Designing an antibody against a RelE toxin

How does an antibody grip a surface that mixes positively charged arginines with polar and greasy side chains? The target is RelE, the mRNA-degrading endonuclease of a RelBE toxin-antitoxin system from Stackebrandtia albiflava. All structures and binding effects here come from computation, not measurement.

Target sequence: MVRFAVRFTGSAARTRDDLPGPARRALDDLVERLASDPFLGGAPAEAAAEHSATFGRGGVLEYAVHTRLTTVSVIRIVYMG

Starting antibody Fv: VH: EVQLQESGAELMKPGASVKISCKATGYTFTLYIIEWIKQRPGHSLEWIGEIDLALNRIYYNEKVKGKVTFTADASSNTAYMQLSSLTSEDSAVYYCARFSVDDTYWGQGTTLTVSS VL: DIELTQSPATLSVTPGDSVSLSCRASQSVLDFLHWYQQKSHESPRLLIKYASERDSGIPSRFSGSGSGTDFTLSINSVETEDFGVYFCQQNLEVPVTFGGGTKLDIK

Here is the predicted structure of the unmutated complex.
């Protein structure tokens, strides 16, 4: 319904830009899902400060949902590859 | 070409009410939040609150609760702020604004003078 | 409420000087910190969004840095058109708050 902007912080942006192709494509798919539903089918937790989701083989994305601003802030990416 | 055009200056007596308008052009009015900001002469900017037209949600700064009412008219692309029970402390310039991820726009400001 | 403390309150300089303005938040605002310039009788003008991104049309002598709670606006080689008041703003959480401002004055 409402589409969220997904923004990467400086260090998360650097990690994203350094991902291998398959991992980057998996991340891009997750980003599209977050833009459409930042709770990925779960219940909105307005009190929850941090969220995480997995992508590809061994990727974890940590993010904050700013419902008032319709924005997702990607805080950290951890990639085990 | 996004523009926020506010209504003209107002001179009011204490105890009266006033309604300031903010007409939006150049974008889809109902998809964005309209912010309202007060600035007294020589002071910083003070956020009054916002109306989220997409979610039909209003936030008021606690400091102005009971003084201010936000409304909007989607058919005319216009947001309104009503101030009630005016006092000299309400004399200020009032801005409407749109803060978004890509761009920020401000109205030209409406000067309100409340004089006894 | 998130308080923004700007320093100094006034900064007197000669054109050509380089300056730094400080904004400190009482709690983290991530990078949701924005800088505005305001001249007498004008609406605020956005200079820097998200701590470090120049708005369109803003001269490169303006730059921003910081994240979390400590932020800096830098003006390299101040020009006469730069005199005015500078405000920081956080819009991460309601109530949206502004700093008290730094007045940039001609020495």
């Amino acid at each position: 319904m409402v589409r969220f902007a997904v923004r990467f912080t400086g260090s998360a942006a650097r990690t994203r830009d350094d991902l291998p192709g398959p991992a980057r494509r998996a991340l891009d798919d997750l980003v599209e899902r977050l833009a459409s539903d930042p709770f990925l089918g779960g219940a909105p937790a307005e009190a929850a400060a941090e969220h995480s989701a997995t992508f590809g083989r061994g990727g974890v994305l940590e993010y904050a949902v700013h419902t008032r601003l319709t924005t997702v802030s990607v805080i950290r990416i951890v990639y085990m590859g | 070409e996004v523009q926020l055009q506010e209504s003209g200056a107002e001179l009011m007596k204490p105890g009266a009410s006033v309604k300031i308008s903010c007409k939006a052009t150049g974008y889809t009015f109902t998809l964005y939040i309209i912010e309202w900001i007060k600035q007294r002469p020589g002071h910083s900017l003070e956020w009054i609150g916002e109306i989220d037209l997409a979610l039909n949600r209003i936030y008021y700064n606690e400091k102005v609760k009971g003084k201010v009412t936000f409304t909007a008219d989607a058919s005319s692309n216009t947001a309104y702020m009503q101030l009630s029970s005016l006092t000299s402390e309400d004399s200020a310039v009032y801005y409407c604004a749109r803060f978004s991820v890509d761009d920020t726009y401000w109205g030209q400001g409406t000067t309100l003078t409340v004089s006894s | 409420d998130i308080e923004l403390t700007q320093s100094p309150a006034t900064l007197s300089v000669t054109p050509g000087d380089s300056v730094s303005l400080s904004c400190r938040a009482s709690q983290s605002v991530l990078d949701f910190l924005h800088w505005y310039q305001q001249k007498s009788h004008e609406s605020p003008r956005l200079l820097i969004k998200y701590a470090s991104e120049r708005d369109s049309g803003i001269p490169s002598r303006f730059s921003g840095s910081g994240s979390g709670t400590d932020f800096t606006l830098s003006i390299n080689s101040v020009e006469t058109e730069d005199f005015g008041v500078y405000f920081c703003q956080q819009n991460l959480e309601v109530p949206v708050t502004f700093g008290g401002g730094t007045k940039l004055d001609i020495k």

Antibody residues carry HC (heavy chain) or LC (light chain), numbered sequentially along each; unprefixed residues are the target's. Initially, HC Glu50 forms a salt bridge with Arg68, while LC Asp31 and LC Glu53 pair with Arg7. Each trial is compared with the parent, the best design so far.

1. What is the predicted binding consequence of HC arginine 57 to tyrosine with LC leucine 30 to isoleucine? Negligible, so the parent stays. HC positions 57 and 59 stop packing against Arg68, while LC Ile30 trades glancing contact with His66 and Ser73 for packing on Ile75. Loss and gain may cancel.

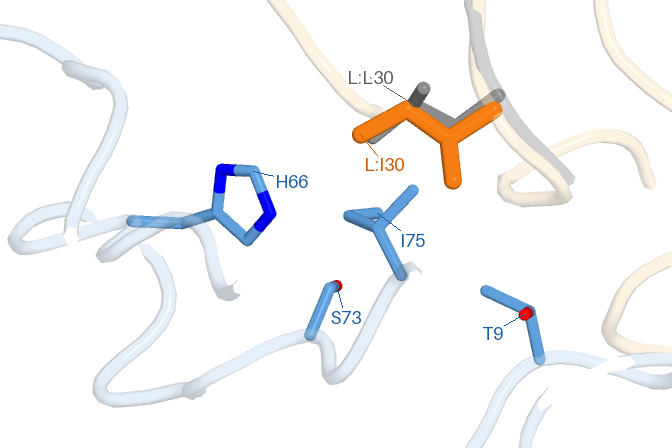
LC leucine 30 to isoleucine near His66, Ser73 and Ile75, with the old side chain gray, the new orange and target residues blue. Here and below, any dashes link polar atoms that lie close in one sampled model; the text follows the consensus of the predictions, so the two can differ.

2. Does HC leucine 55 to aspartate with LC leucine 92 to valine improve predicted binding? No, it is about the same, and neither is kept. HC Asp55 loses a faint touch on Val2. The shorter LC Val92 gives up His66 packing and a backbone hydrogen bond to Arg68, apparently at little cost.

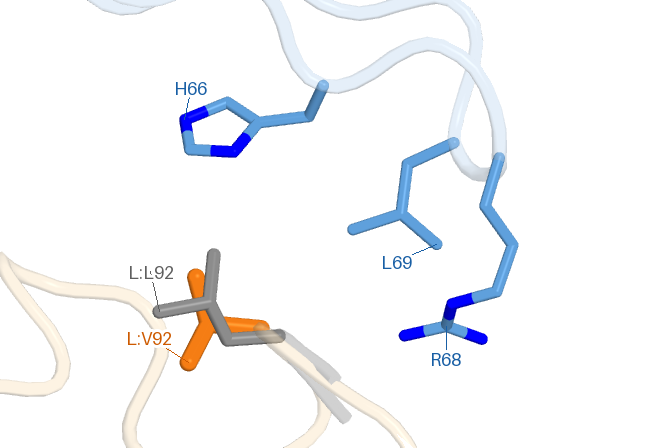
LC leucine 92 to valine beside His66, Arg68 and Leu69.

3. Does LC leucine 92 to tryptophan with LC valine 96 to threonine gain or lose predicted affinity? It loses, and is dropped. Both original residues lie by Arg68, but the variant has no reliable placement on the target, so contacts cannot explain the loss.

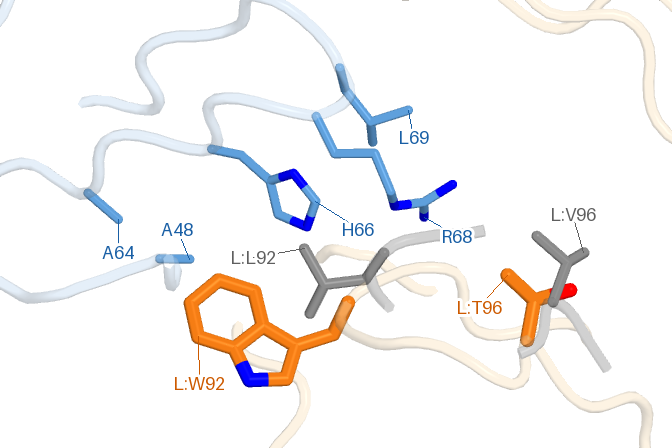
LC leucine 92 to tryptophan and LC valine 96 to threonine near His66, Arg68 and Leu69.

4. What verdict describes predicted binding after HC phenylalanine 99 to tyrosine with LC serine 52 to glutamate? Improvement, giving a new parent. Neither old residue makes lasting contact; now HC Tyr99 packs against Leu69 and LC Glu52 hydrogen-bonds to the Gly10 backbone. HC Leu55 also gains Val2 and HC Val101 gains Arg7, though LC Leu92 loosens from His66. Either substitution could be responsible.

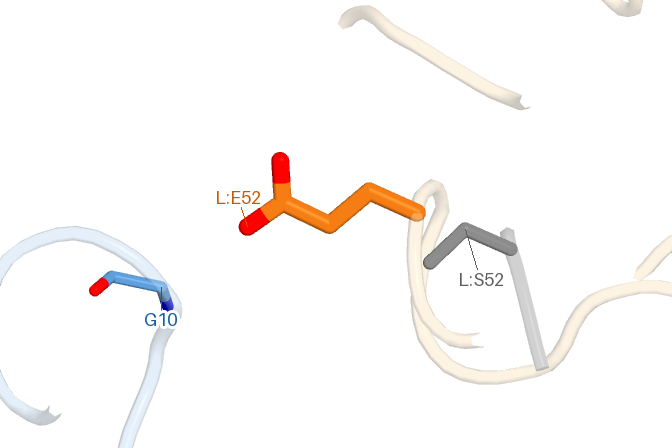
LC serine 52 to glutamate beside Gly10.

5. Is HC arginine 57 to lysine with HC aspartate 103 to tyrosine a predicted improvement? No, a large regression; the parent stays. HC Arg57 packs on Arg68 and hydrogen-bonds to its backbone, whereas lysine does neither, and HC Val101 slips off Arg7. HC position 103 makes no lasting contact either way, but an indirect effect remains possible.

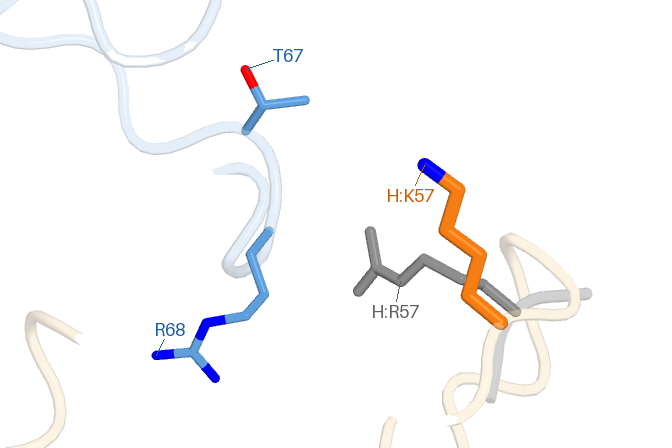
HC arginine 57 to lysine near Thr67 and Arg68.

6. Is predicted affinity gained or lost with HC aspartate 52 to lysine and LC tyrosine 50 to tryptophan? It is gained, and both carry forward. HC position 52 goes from grazing Arg68 to hydrogen-bonding with Thr70. LC Trp50 packs on Arg7 as tyrosine does, and its broader ring may suit the flat, charged guanidinium group better.

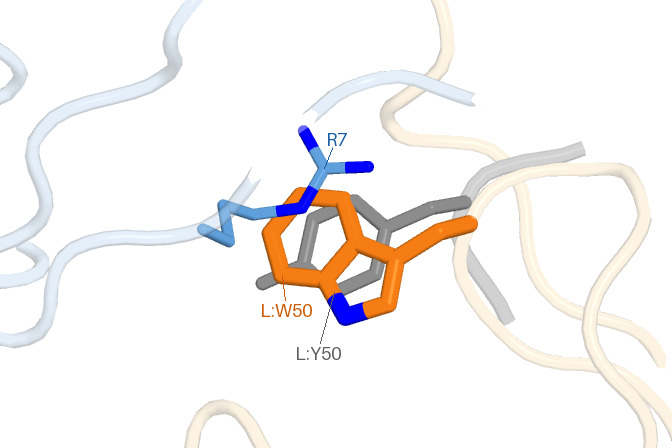
LC tyrosine 50 to tryptophan against Arg7.

7. How does predicted binding respond to HC valine 101 to isoleucine with LC phenylalanine 32 to arginine? Sharply downward, to use two, and both are discarded. In the parent, HC Val101 nestles against Ala5, Arg7 and Thr71, and LC Phe32 covers His66 and Leu69. The variant finds no convincing pose; crowding or added positive charge might be why.

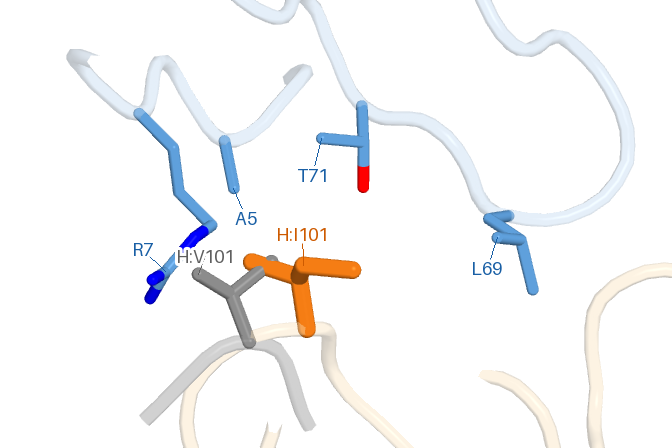
HC valine 101 to isoleucine near Ala5, Arg7 and Thr71.

8. Does HC tyrosine 59 to serine with LC phenylalanine 32 to leucine improve modelled binding? No, it regresses, and the parent stands. HC Ser59 loses the ring's packing on Arg68, and LC Leu32 keeps His66 but loses Leu69. New contacts from LC Trp50 to His66 and Thr71, and a hydrogen bond from LC Asn91 to Arg68, apparently cannot replace two aromatic rings.

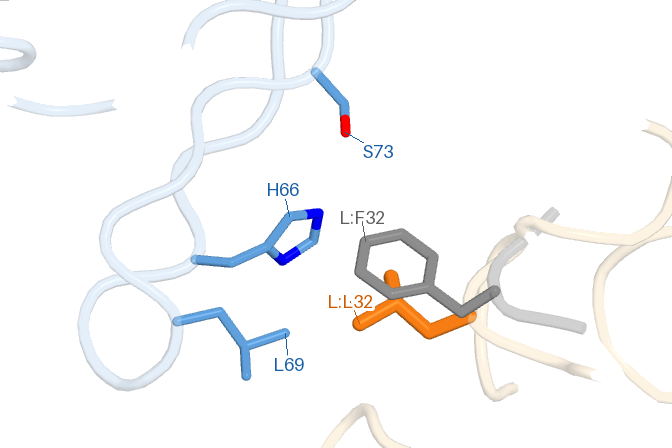
LC phenylalanine 32 to leucine near His66 and Leu69.

9. Does LC aspartate 31 to serine with LC leucine 92 to histidine gain or lose expected affinity? It loses heavily, and is set aside. LC His92 turns light contact into hydrogen bonds with His66, and LC Phe32 reaches Ser73. But neutral LC Ser31 forfeits the salt bridge to Arg7, plausibly the greater cost.

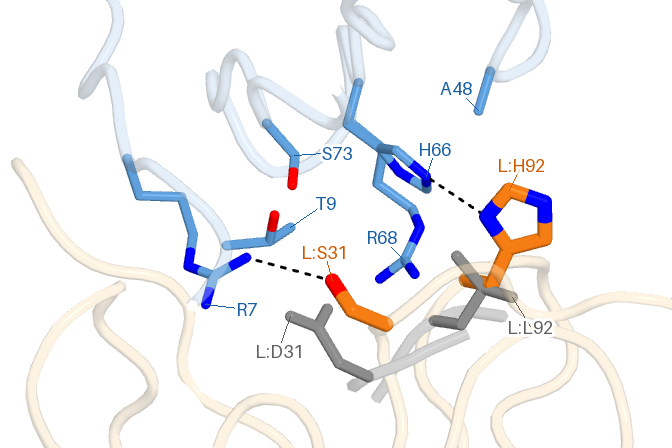
LC aspartate 31 to serine and LC leucine 92 to histidine near Arg7 and His66.

10. What word sums up predicted binding for HC tyrosine 99 to methionine with LC tryptophan 50 to aspartate? Decline, and a steep one, so the parent remains. LC Asp50 swaps packing on Arg7 for a salt bridge, HC Glu35 pairs with Arg68, and LC Leu92 regains His66. Yet HC Met99 leaves Leu69, HC Lys52 releases Thr70, and HC Leu55 leaves Val2. Extra charge pairs seem a poor exchange for close fit.

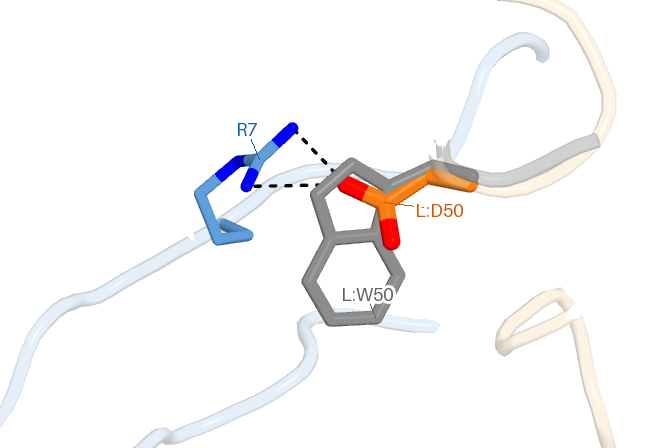
LC tryptophan 50 to aspartate beside Arg7.

11. Is HC isoleucine 33 to lysine with LC leucine 30 to serine an improvement in computed binding? No, it is far worse, and neither is kept. The originals only brush the target, HC Ile33 at Arg68 and Leu69, LC Leu30 at His66. No trustworthy pose emerges, so repulsion between the lysine and Arg68 is only a guess.

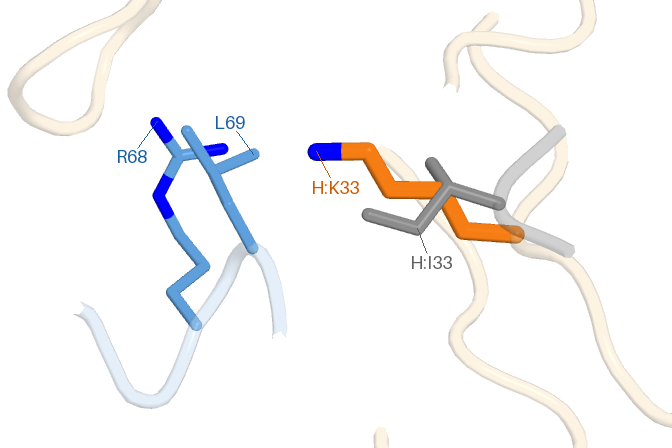
HC isoleucine 33 to lysine, laid onto the parent's pose, near Arg68 and Leu69.

12. Does predicted affinity rise or fall with HC lysine 52 to asparagine and HC aspartate 102 to glutamate? It rises, making this the parent. HC position 52 trades its hydrogen bond with Thr70 for one to the Arg68 backbone, as HC Arg57 lets go of that residue. HC Leu55 adds packing on Thr67 and Thr70. A compact, neutral amide may fit better here, though HC position 102, without lasting contact before or after, could contribute indirectly.

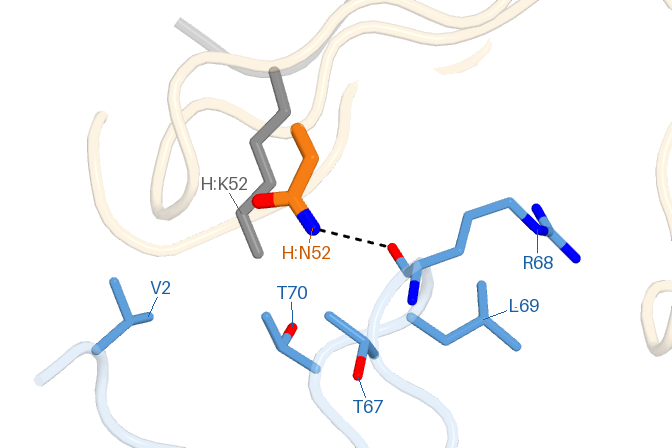
HC lysine 52 to asparagine near Thr67, Arg68 and Thr70.

13. What is the predicted effect on binding of HC tyrosine 99 to histidine with LC leucine 92 to phenylalanine? Decline; the parent holds. The smaller, more polar HC His99 only skims Leu69, where tyrosine packs. LC Phe92 still grazes Arg68 but no longer His66, so its bulk seems to buy nothing.

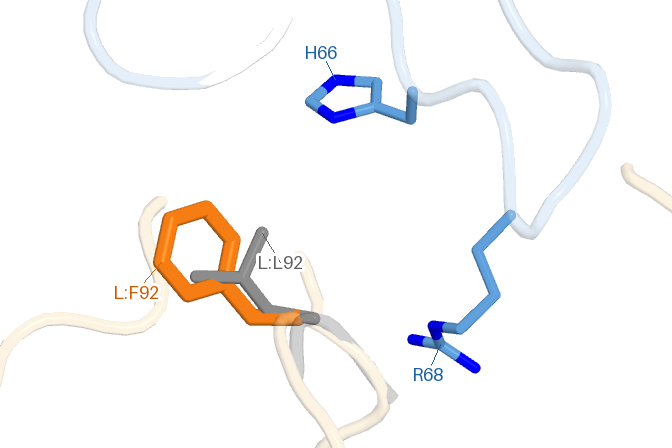
LC leucine 92 to phenylalanine near His66 and Arg68.

14. Does LC tryptophan 50 to tyrosine with LC leucine 92 to isoleucine improve predicted binding? No, it regresses, and is dropped. Either ring packs on Arg7, and either aliphatic side chain brushes His66 and Arg68. The contacts leave this unexplained, though it agrees with trial 6 in hinting at tryptophan.

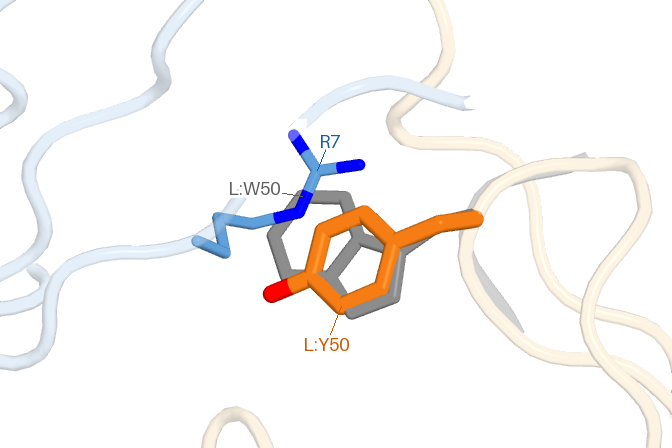
LC tryptophan 50 to tyrosine against Arg7.

15. Is modelled affinity gained or lost with HC alanine 54 to proline and HC valine 101 to arginine? Much is lost, and the parent stays. HC position 54 skims Val2 either way. HC Arg101 still packs on Ala5 and Arg7 but loses Thr71 and brings positive charge close to Arg7, a likely repulsion. HC Ile33 also loses its packing on Leu69.

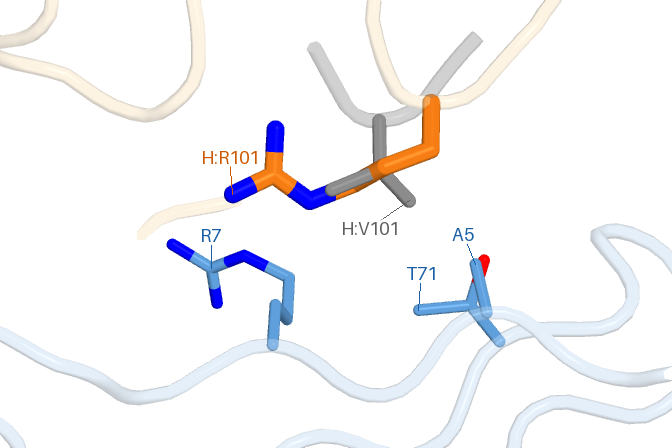
HC valine 101 to arginine near Ala5, Arg7 and Thr71.

The best design comes from trial 12, with a confidently modelled interface and predicted binding far better than at the start. It carries HC Asn52, HC Tyr99, HC Glu102, LC Trp50 and LC Glu52.

Final sequence: VH: EVQLQESGAELMKPGASVKISCKATGYTFTLYIIEWIKQRPGHSLEWIGEINLALNRIYYNEKVKGKVTFTADASSNTAYMQLSSLTSEDSAVYYCARYSVEDTYWGQGTTLTVSS VL: DIELTQSPATLSVTPGDSVSLSCRASQSVLDFLHWYQQKSHESPRLLIKWAEERDSGIPSRFSGSGSGTDFTLSINSVETEDFGVYFCQQNLEVPVTFGGGTKLDIK

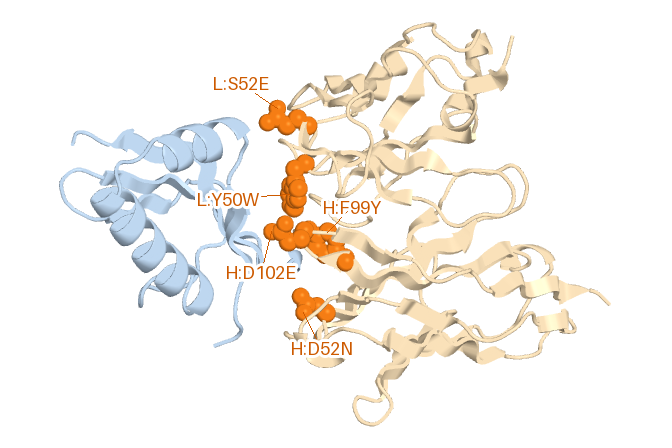
The final complex, target pale blue and antibody pale orange, with side chains that differ from the start as orange spheres.

So what does this target want? The predictions favor surrounding each key arginine with both acid and ring: LC Asp31, LC Glu53 and LC Trp50 for Arg7, and HC Glu50 and HC Tyr59 for Arg68. Arg68 also takes hydrogen bonds involving HC Asn52 and LC Asn91, and packing from LC Val94. Leu69 suits the nonpolar surfaces of HC Ile33, HC Tyr99 and LC Phe32, the last also covering His66. Compact HC Val101 fits Ala5, Arg7 and Thr71, while HC Leu55 spans Val2, Thr67 and Thr70.

Because substitutions come in pairs, single-residue lessons remain inferences. Still, the predictions disfavor positive charge at HC 33, HC 101 or LC 32, removing the acid at LC 31, large rings at LC 92, and trading aromatic packing for extra salt bridges.